# Fitting an antibody to a bacterial anti-sigma factor antagonist

The surface this antibody Fv covers runs from a loop near the target's N-terminus across neighboring loops and helices, mixing greasy side chains, acidic patches and exposed backbone. The target is a bacterial anti-sigma factor antagonist. Every structure and effect on binding here comes from computation rather than experiment.

Target sequence: MQTLLIRPRKTQLETTAILQPQGSLTNNSVTWFIHQVNAAVMSEKHFSVVIDMNQVDSIDSAGLMAIVNAMKLAQRANKRFCLCSVPRSVSMILELTQLDGVLEIFESISELDSIFEIAA

Starting Fv: VH: DVQLQQSGAELVRPGASVKLSCKASGYFFDLMDRHWVKQTPVHGLEWIGAINMDTGNTAYSQKFKGKATKTADKSSSTAYMELRSLTSEDSAVYYCTIFKKSRRSLAYWGQGTLVTVSS VL: DIVMTQSPKSMSMSVGERVTLSCKASENVIKYLSWYQQKPEQSPKLLIYGASKRHTGVPDRFTGSGSATDFTLTLSSVQAEDLADYYCGQGYSEPITFGAGTKLELK

The two are predicted to dock like this:
């Protein structure tokens, strides 16, 4: 089976894990996020994982690596991995590090709902 | 600040193979997928496929399965595309590009490699 | 595959005129539509992504609009340096597909 390198055309919302981390994604706080996202990626109930970043106020290299590692884990499990609602401060860091080249990002969770409804 | 440097023009005979290269410069390019696009006057721009530089996982347009094979050398940030069993229909300019997933667009393009298959 | 249809195929313009290019997708691509400019002997360059967002360094005379299946690129005042081929391309799903292009020529 050929691996999809561009977002699949359709994803059912009921098989999507949506995680909403709050506060900082930094060396002192990222462990809980890592556990939650790994569990979501490995769960047989989910074929896609979305991280709603709306409540994230800061990120450091540990947070960035956690997101990248989660994306890589999802790729190996043949699952879609996305961010949405990325705050300006985090978005600037993603652009400066060029990680916006590898991460699928939506502007808001409502954009994701629109895509699912249209495809269904 | 992203630059894609492609290998030089190729003049080849029908039935031969050619291996094109694409080297990226900049940060984190071993994490960025490398895409390939063919351009001809008849068919315009055609997406060939992509390779994940970290895992080596590939995607191909159905039209190019069996024609094109992509590989990657992560340590040199260089992607390769081999075109096999060349015919005159393979004469084209081949672009290496980077698709930015956050923008869902081909944001960076190499200079292109002209492949000419002589009869 | 999502078919991208551009119109017109070509147009001749005078400097300073307003130009509107059309791109239609055979399936809903939401807003994941990009516009590319290709000058003679050059590679394509990204102009617009996300239907309406300008890529870095693109002059504000270029405006993208539309959603779902119908998209436009508008040049508010064409300059000589804008004479090129313009392609739309969808980044919504594999395979990435492009329109046949619109050639913009100077009268």
């Amino acid at each position: 089976m050929q691996t999809l390198l561009i977002r699949p055309r359709k994803t059912q919302l009921e098989t999507t894990a949506i995680l909403q981390p709050q506060g900082s994604l930094t060396n002192n706080s990222v462990t809980w996020f890592i556990h939650q996202v790994n569990a979501a990626v490995m769960s047989e109930k989910h074929f896609s994982v979305v991280i709603d970043m709306n409540q994230v106020d800061s990120i450091d290299s540990a947070g960035l690596m956690a997101i990248v590692n989660a994306m890589k884990l999802a790729q190996r499990a043949n699952k879609r991995f996305c961010l949405c609602s990325v705050p300006r401060s985090v978005s600037m860091i993603l652009e400066l590090t060029q990680l916006d080249g590898v991460l699928e990002i939506f502007e808001s969770i409502s954009e994701l709902d629109s895509i699912f409804e249209i495809a269904a | 600040d992203v630059q894609l440097q492609q290998s030089g023009a190729e003049l080849v005979r029908p039935g031969a193979s050619v291996k094109l290269s694409c080297k990226a410069s900049g940060y984190f390019f071993d994490l960025m997928d490398r895409h390939w696009v063919k351009q001809t006057p008849v068919h315009g721009l055609e997406w060939i496929g992509a390779i994940n530089m970290d895992t080596g996982n590939t995607a191909y347009s159905q039209k190019f399965k069996g024609k094109a094979t992509k590989t990657a050398d992560k340590s040199s940030s260089t992607a390769y595309m081999e075109l096999r069993s060349l015919t005159s229909e393979d004469s084209a300019v081949y672009y290496c590009t980077i698709f930015k997933k956050s923008r869902r667009s081909l944001a960076y393009w190499g200079q292109g490699t002209l492949v000419t298959v002589s009869s | 595959d999502i078919v991208m249809t551009q119109s017109p195929k070509s147009m001749s313009m005078s400097v300073g005129e307003r130009v509107t290019l059309s791109c239609k997708a055979s399936e809903n691509v939401i807003k994941y539509l990009s516009w590319y400019q290709q000058k003679p002997e050059q590679s394509p360059k990204l102009l617009i992504y996300g239907a309406s967002k300008r890529h870095t360094g693109v002059p504000d005379r270029f405006t993208g609009s539309g959603s779902a299946t119908d998209f436009t690129l508008t040049l508010s005042s064409v300059q000589a340096e804008d004479l090129a081929d313009y392609y739309c391309g969808q980044g919504y799903s594999e395979p990435i597909t492009f329109g046949a292009g619109t050639k913009l020529e100077l009268k």

Each mutant is compared with the reference, the best design up to that point. Binder residues carry a VH or VL prefix and are numbered sequentially along each chain; unprefixed residues belong to the target.

## 1. What if neighboring aromatics trade places?

VH Tyr27Phe + VH Phe28Tyr ranks about level with the starting design. VH Tyr28 rests against Thr97 as the old ring did, and its backbone gains a hydrogen bond to Gln98. Elsewhere, VL Tyr32 leaves Ile115, perhaps offsetting that gain.

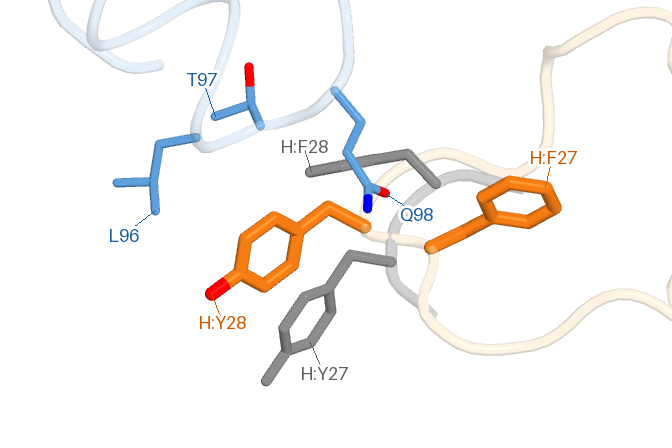
VH Tyr27Phe + VH Phe28Tyr beside Thr97 and Gln98, with old side chains gray, new ones orange and target residues blue. Dashes in these pictures mark polar contacts in a single prediction; only those that persist from model to model count as bonds in the text.

## 2. How do aliphatic side chains fare in VL?

VL Tyr32Leu + VL Ser93Ile + VL Glu94Ile is less likely to bind, by the model. VL Ile93 reaches Pro8, but VL Ile94 cannot make the glutamate's hydrogen bonds to the Leu5 and Ile6 backbone. VL Leu32 only grazes Ile115, and the binder shifts, losing VH contacts too.

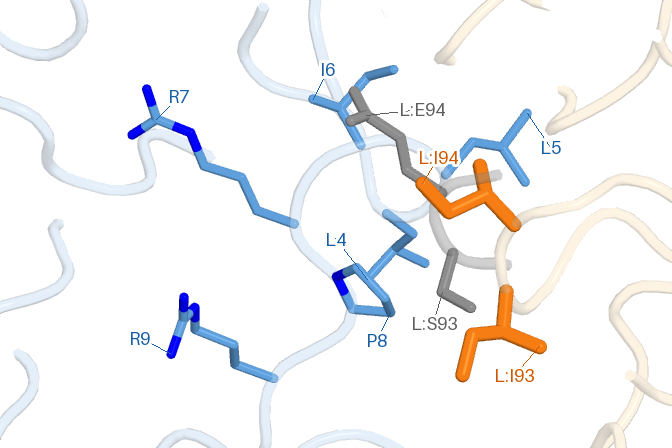
VL Ser93Ile + VL Glu94Ile along the stretch from Leu4 to Arg9.

## 3. What happens when the residues around Ile6 change?

VH Phe99Tyr + VL Tyr92Lys + VL Glu94Asp leaves the ranking essentially unchanged. VH Tyr99 gives up Ile6, the shorter VL Asp94 loses its hold on the target, and the binder moves. The contacts do not explain why this costs so little.

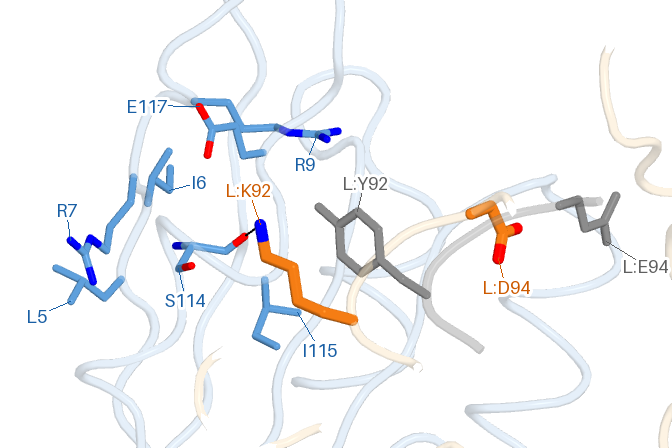
VL Tyr92Lys + VL Glu94Asp with Leu5, Ile6, Arg7, Ser114 and Glu117.

## 4. What does replacing two CDR-H1 rings do?

VH Phe28Asn + VH Phe29Met ranks better and becomes the reference. Where a ring lay against Thr97, the amide of VH Asn28 now hydrogen-bonds to that residue's backbone, and VH Tyr27 takes over the packing. VH Met29, like its predecessor, makes no lasting contact, though an indirect contribution is possible.

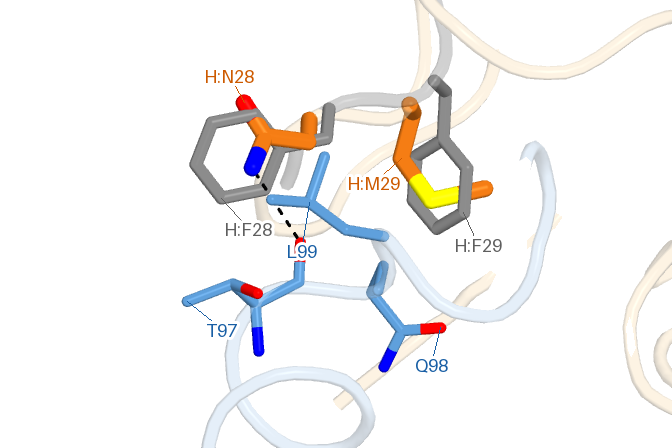
VH Phe28Asn + VH Phe29Met near Thr97, Gln98 and Leu99.

## 5. How do two larger polar residues fit?

VH Ala59Asn + VH Ser102Glu is computed to be strongly unfavorable. VH Ser102 hydrogen-bonded to the backbone of Asp100 and Leu103; the glutamate loses the Leu103 bond and puts negative charge beside Asp100, a likely source of repulsion. VH Asn59 also drops the alanine's contact with Leu4, and the binder is displaced.

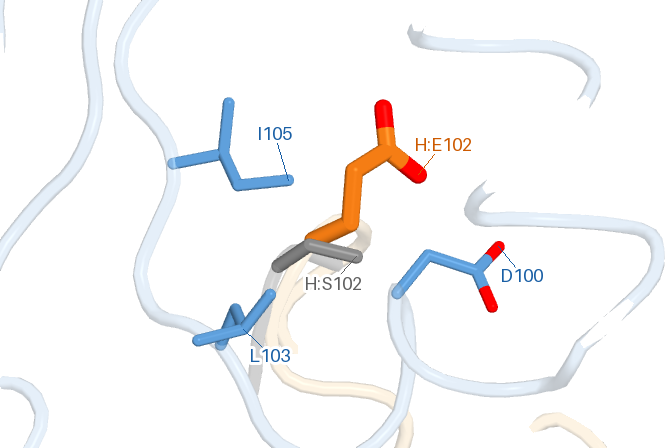
VH Ser102Glu with Asp100, Leu103 and Ile105.

## 6. Do changes of size within a chemical class matter?

VH Leu31Val + VH Asp33Glu + VL Tyr92Trp ranks worse. VH Val31 gains packing with Val102 and VH Glu33 with Leu5, but the bulkier VL Trp92 loses the tyrosine's fit against Pro8. That loss may outweigh the gains, though no swap is tested alone.

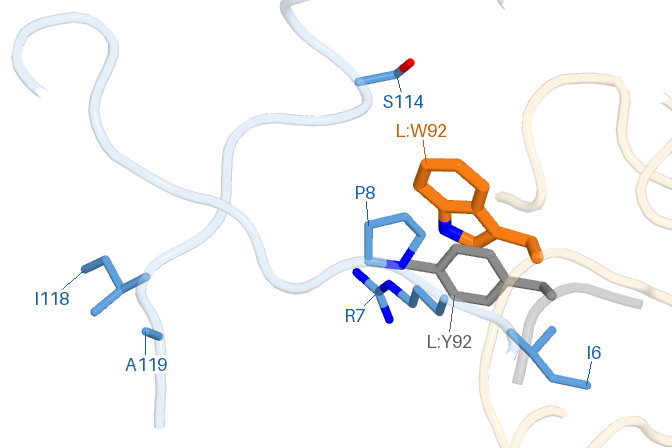
VL Tyr92Trp among Ile6, Arg7, Pro8 and Ser114.

## 7. What comes of replacing two CDR-H3 lysines?

The model finds VH Lys100Phe + VH Lys101Arg more likely to bind, and both swaps carry forward. VH Phe100 surrenders a salt bridge to Asp100 and a hydrogen bond to Gln98, yet still lies against Asp100 and Gly101. VH Arg101 keeps the backbone pairing with Gly101 and adds a hydrogen bond to the Val102 backbone. CDR-H1 also gains packing, so the benefit may be spread out.

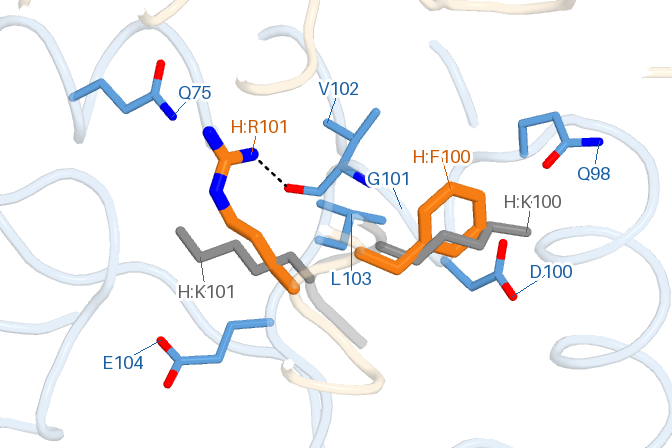
VH Lys100Phe + VH Lys101Arg along the segment from Gln98 to Glu104.

## 8. How do nonpolar swaps in CDR-H2 and CDR-L3 behave?

VH Asp54Phe + VH Thr55Ile + VL Tyr92Phe is computed to be favorable, giving a new reference. The old CDR-H2 residues merely brushed the target. Now VH Phe54 lies across Lys72, Gln75 and Arg76, and VH Ile55 meets Gln75, plausibly covering the carbon-rich stems of these polar side chains. VL Phe92 trades Arg7 and Pro8 for the greasy Ile118.

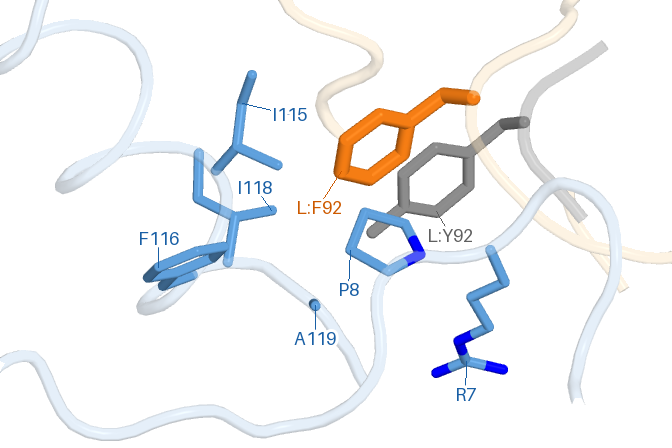
VL Tyr92Phe with Arg7, Pro8, Ile115 and Ile118.

## 9. What if two tyrosines become branched side chains?

VH Tyr27Ile + VL Tyr32Val makes no clear difference to the ranking. VH Ile27 keeps Gln98, adds a backbone hydrogen bond to it, and reaches Thr97. VL Val32 loses the tyrosine's bond to Glu111 and its packing with Ile115. The effects may cancel.

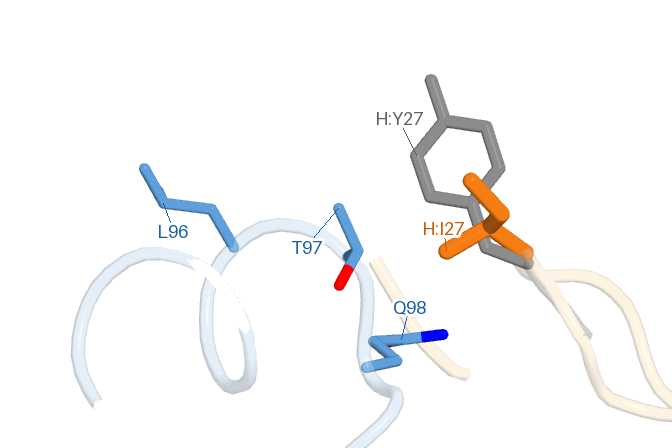
VH Tyr27Ile beside Leu96, Thr97 and Gln98.

## 10. What do a proline and an added hydroxyl do?

With VH Asn57Pro + VH Phe99Tyr, the design ranks worse. VH Pro57 loses only a faint touch on Thr3, although proline may also constrain the loop. VH Tyr99 again abandons Ile6, and VH Phe54 slips off Lys72. The same tyrosine appeared in a level-ranking mutant earlier, so its cost is uncertain.

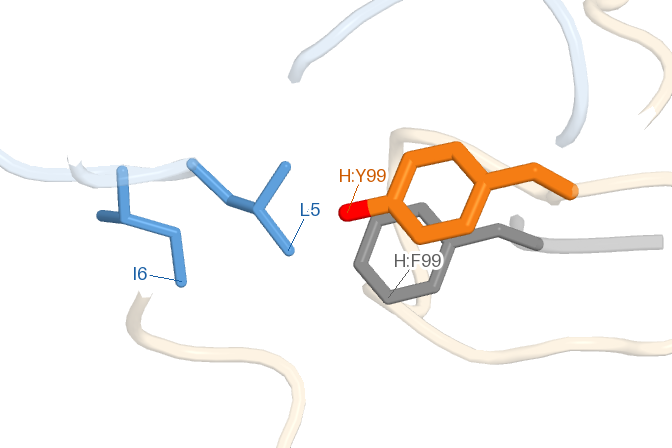
VH Phe99Tyr next to Leu5 and Ile6.

## 11. What if VH gains one ring and loses another?

VH Thr58Phe + VH Phe99Val is less likely to bind, according to the model. The new ring only skims Gln2 and Thr3, while VH Val99, apparently too short, loses the contact with Ile6.

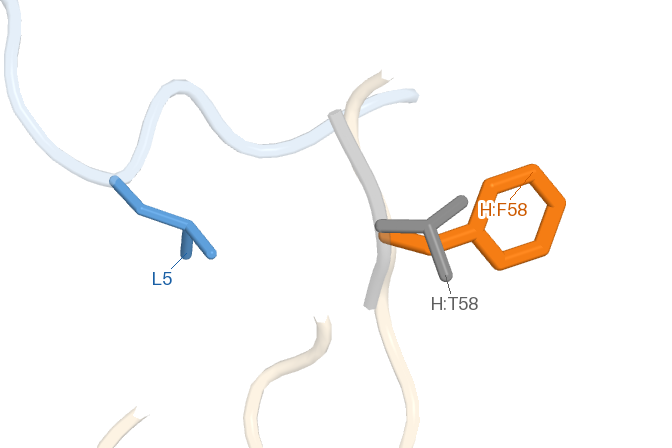
VH Thr58Phe shown with Leu5.

## 12. Does the charge facing Glu104 matter?

VH Ala50Gly + VH Arg104Tyr ranks much like the reference. The arginine formed a salt bridge with Glu104 and bonded to the Ile6 backbone, but sat near the positive Arg80. Tyrosine avoids that repulsion while hydrogen-bonding to and resting against Glu104, possibly an even trade. VH Gly50 sheds only a marginal contact with Leu5.

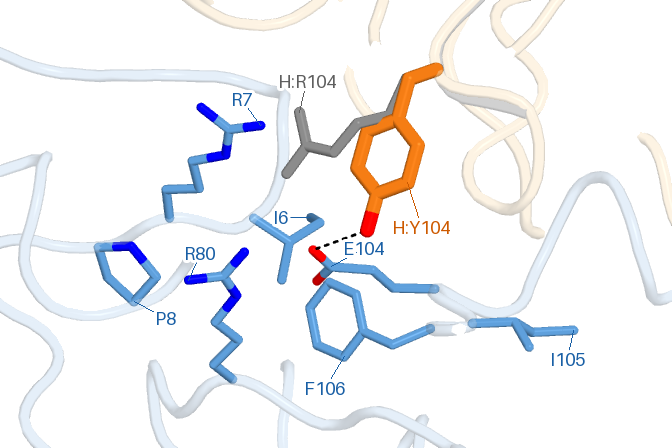
VH Arg104Tyr among Ile6, Arg80 and Glu104.

## 13. How do histidine and asparagine suit two nonpolar positions?

VH Ala59His + VH Phe100Asn is computed to be unfavorable. VH His59 finds no partner where alanine grazed Leu5, and the smaller VH Asn100 keeps Gly101 but loses Asp100. The binder shifts, breaking the bond from VL Glu94 to the Leu5 backbone.

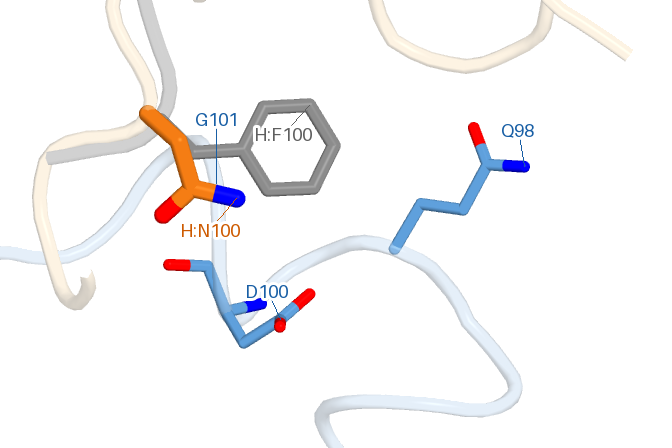
VH Phe100Asn near Gln98, Asp100 and Gly101.

## 14. What follows from removing a base and adding an acid?

VH Arg101Val + VL Tyr32Asp ranks far worse. VH Val101 retains the Gly101 pairing but loses the bond to the Val102 backbone. VL Asp32 leaves Glu111 and Ile115 for a salt bridge with Arg9. VL Lys31 and VL Lys53 both release Glu107, and VH Ser102 loses its Leu103 bond. Since valine at VL 32 was tolerated in an earlier pair, the new charge may matter more than the missing ring.

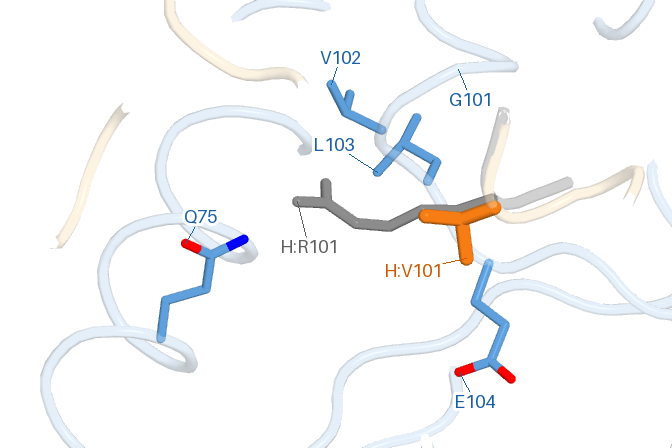
VH Arg101Val with Gly101, Val102, Leu103 and Glu104.

## What does this target want?

The best design is mutant 8, which also carries the swaps from mutants 4 and 7. It ranks far better than the start, with a confidently predicted interface.

Final Fv: VH: DVQLQQSGAELVRPGASVKLSCKASGYNMDLMDRHWVKQTPVHGLEWIGAINMFIGNTAYSQKFKGKATKTADKSSSTAYMELRSLTSEDSAVYYCTIFFRSRRSLAYWGQGTLVTVSS VL: DIVMTQSPKSMSMSVGERVTLSCKASENVIKYLSWYQQKPEQSPKLLIYGASKRHTGVPDRFTGSGSATDFTLTLSSVQAEDLADYYCGQGFSEPITFGAGTKLELK

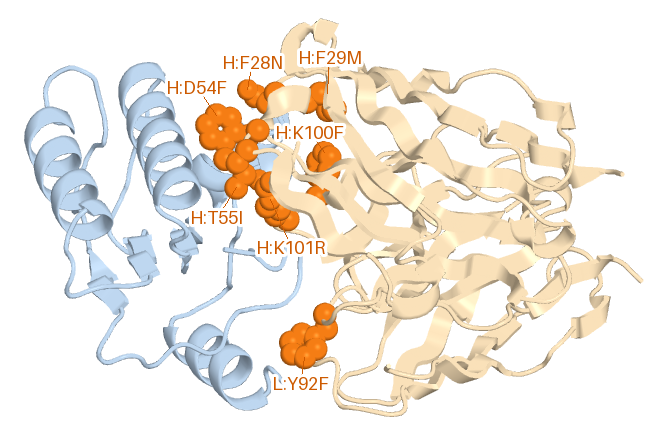
The final complex, with the target pale blue, the binder pale orange and side chains that differ from the start as orange spheres.

The predictions favor a CDR-H3 that pairs with the backbone from Asp100 to Leu103, using phenylalanine at VH 100, arginine at VH 101 and a small serine at VH 102. Around it, they favor asparagine at VH 28 for the Thr97 backbone, hydrophobic bulk at VH 54 and VH 55 against the Gln75 helix, and phenylalanines at VH 99 and VL 92 for Ile6 and Ile118. VL Glu94 holds the N-terminal backbone, while VL Lys31 and VL Lys53 complement the acidic patch at Glu107 and Glu111.

VH 27 and VH 104 appear more forgiving. The predictions argue against acids at VH 102 or VL 32, and against larger polar residues at VH 59. Because swaps always came in groups, each preference remains an inference.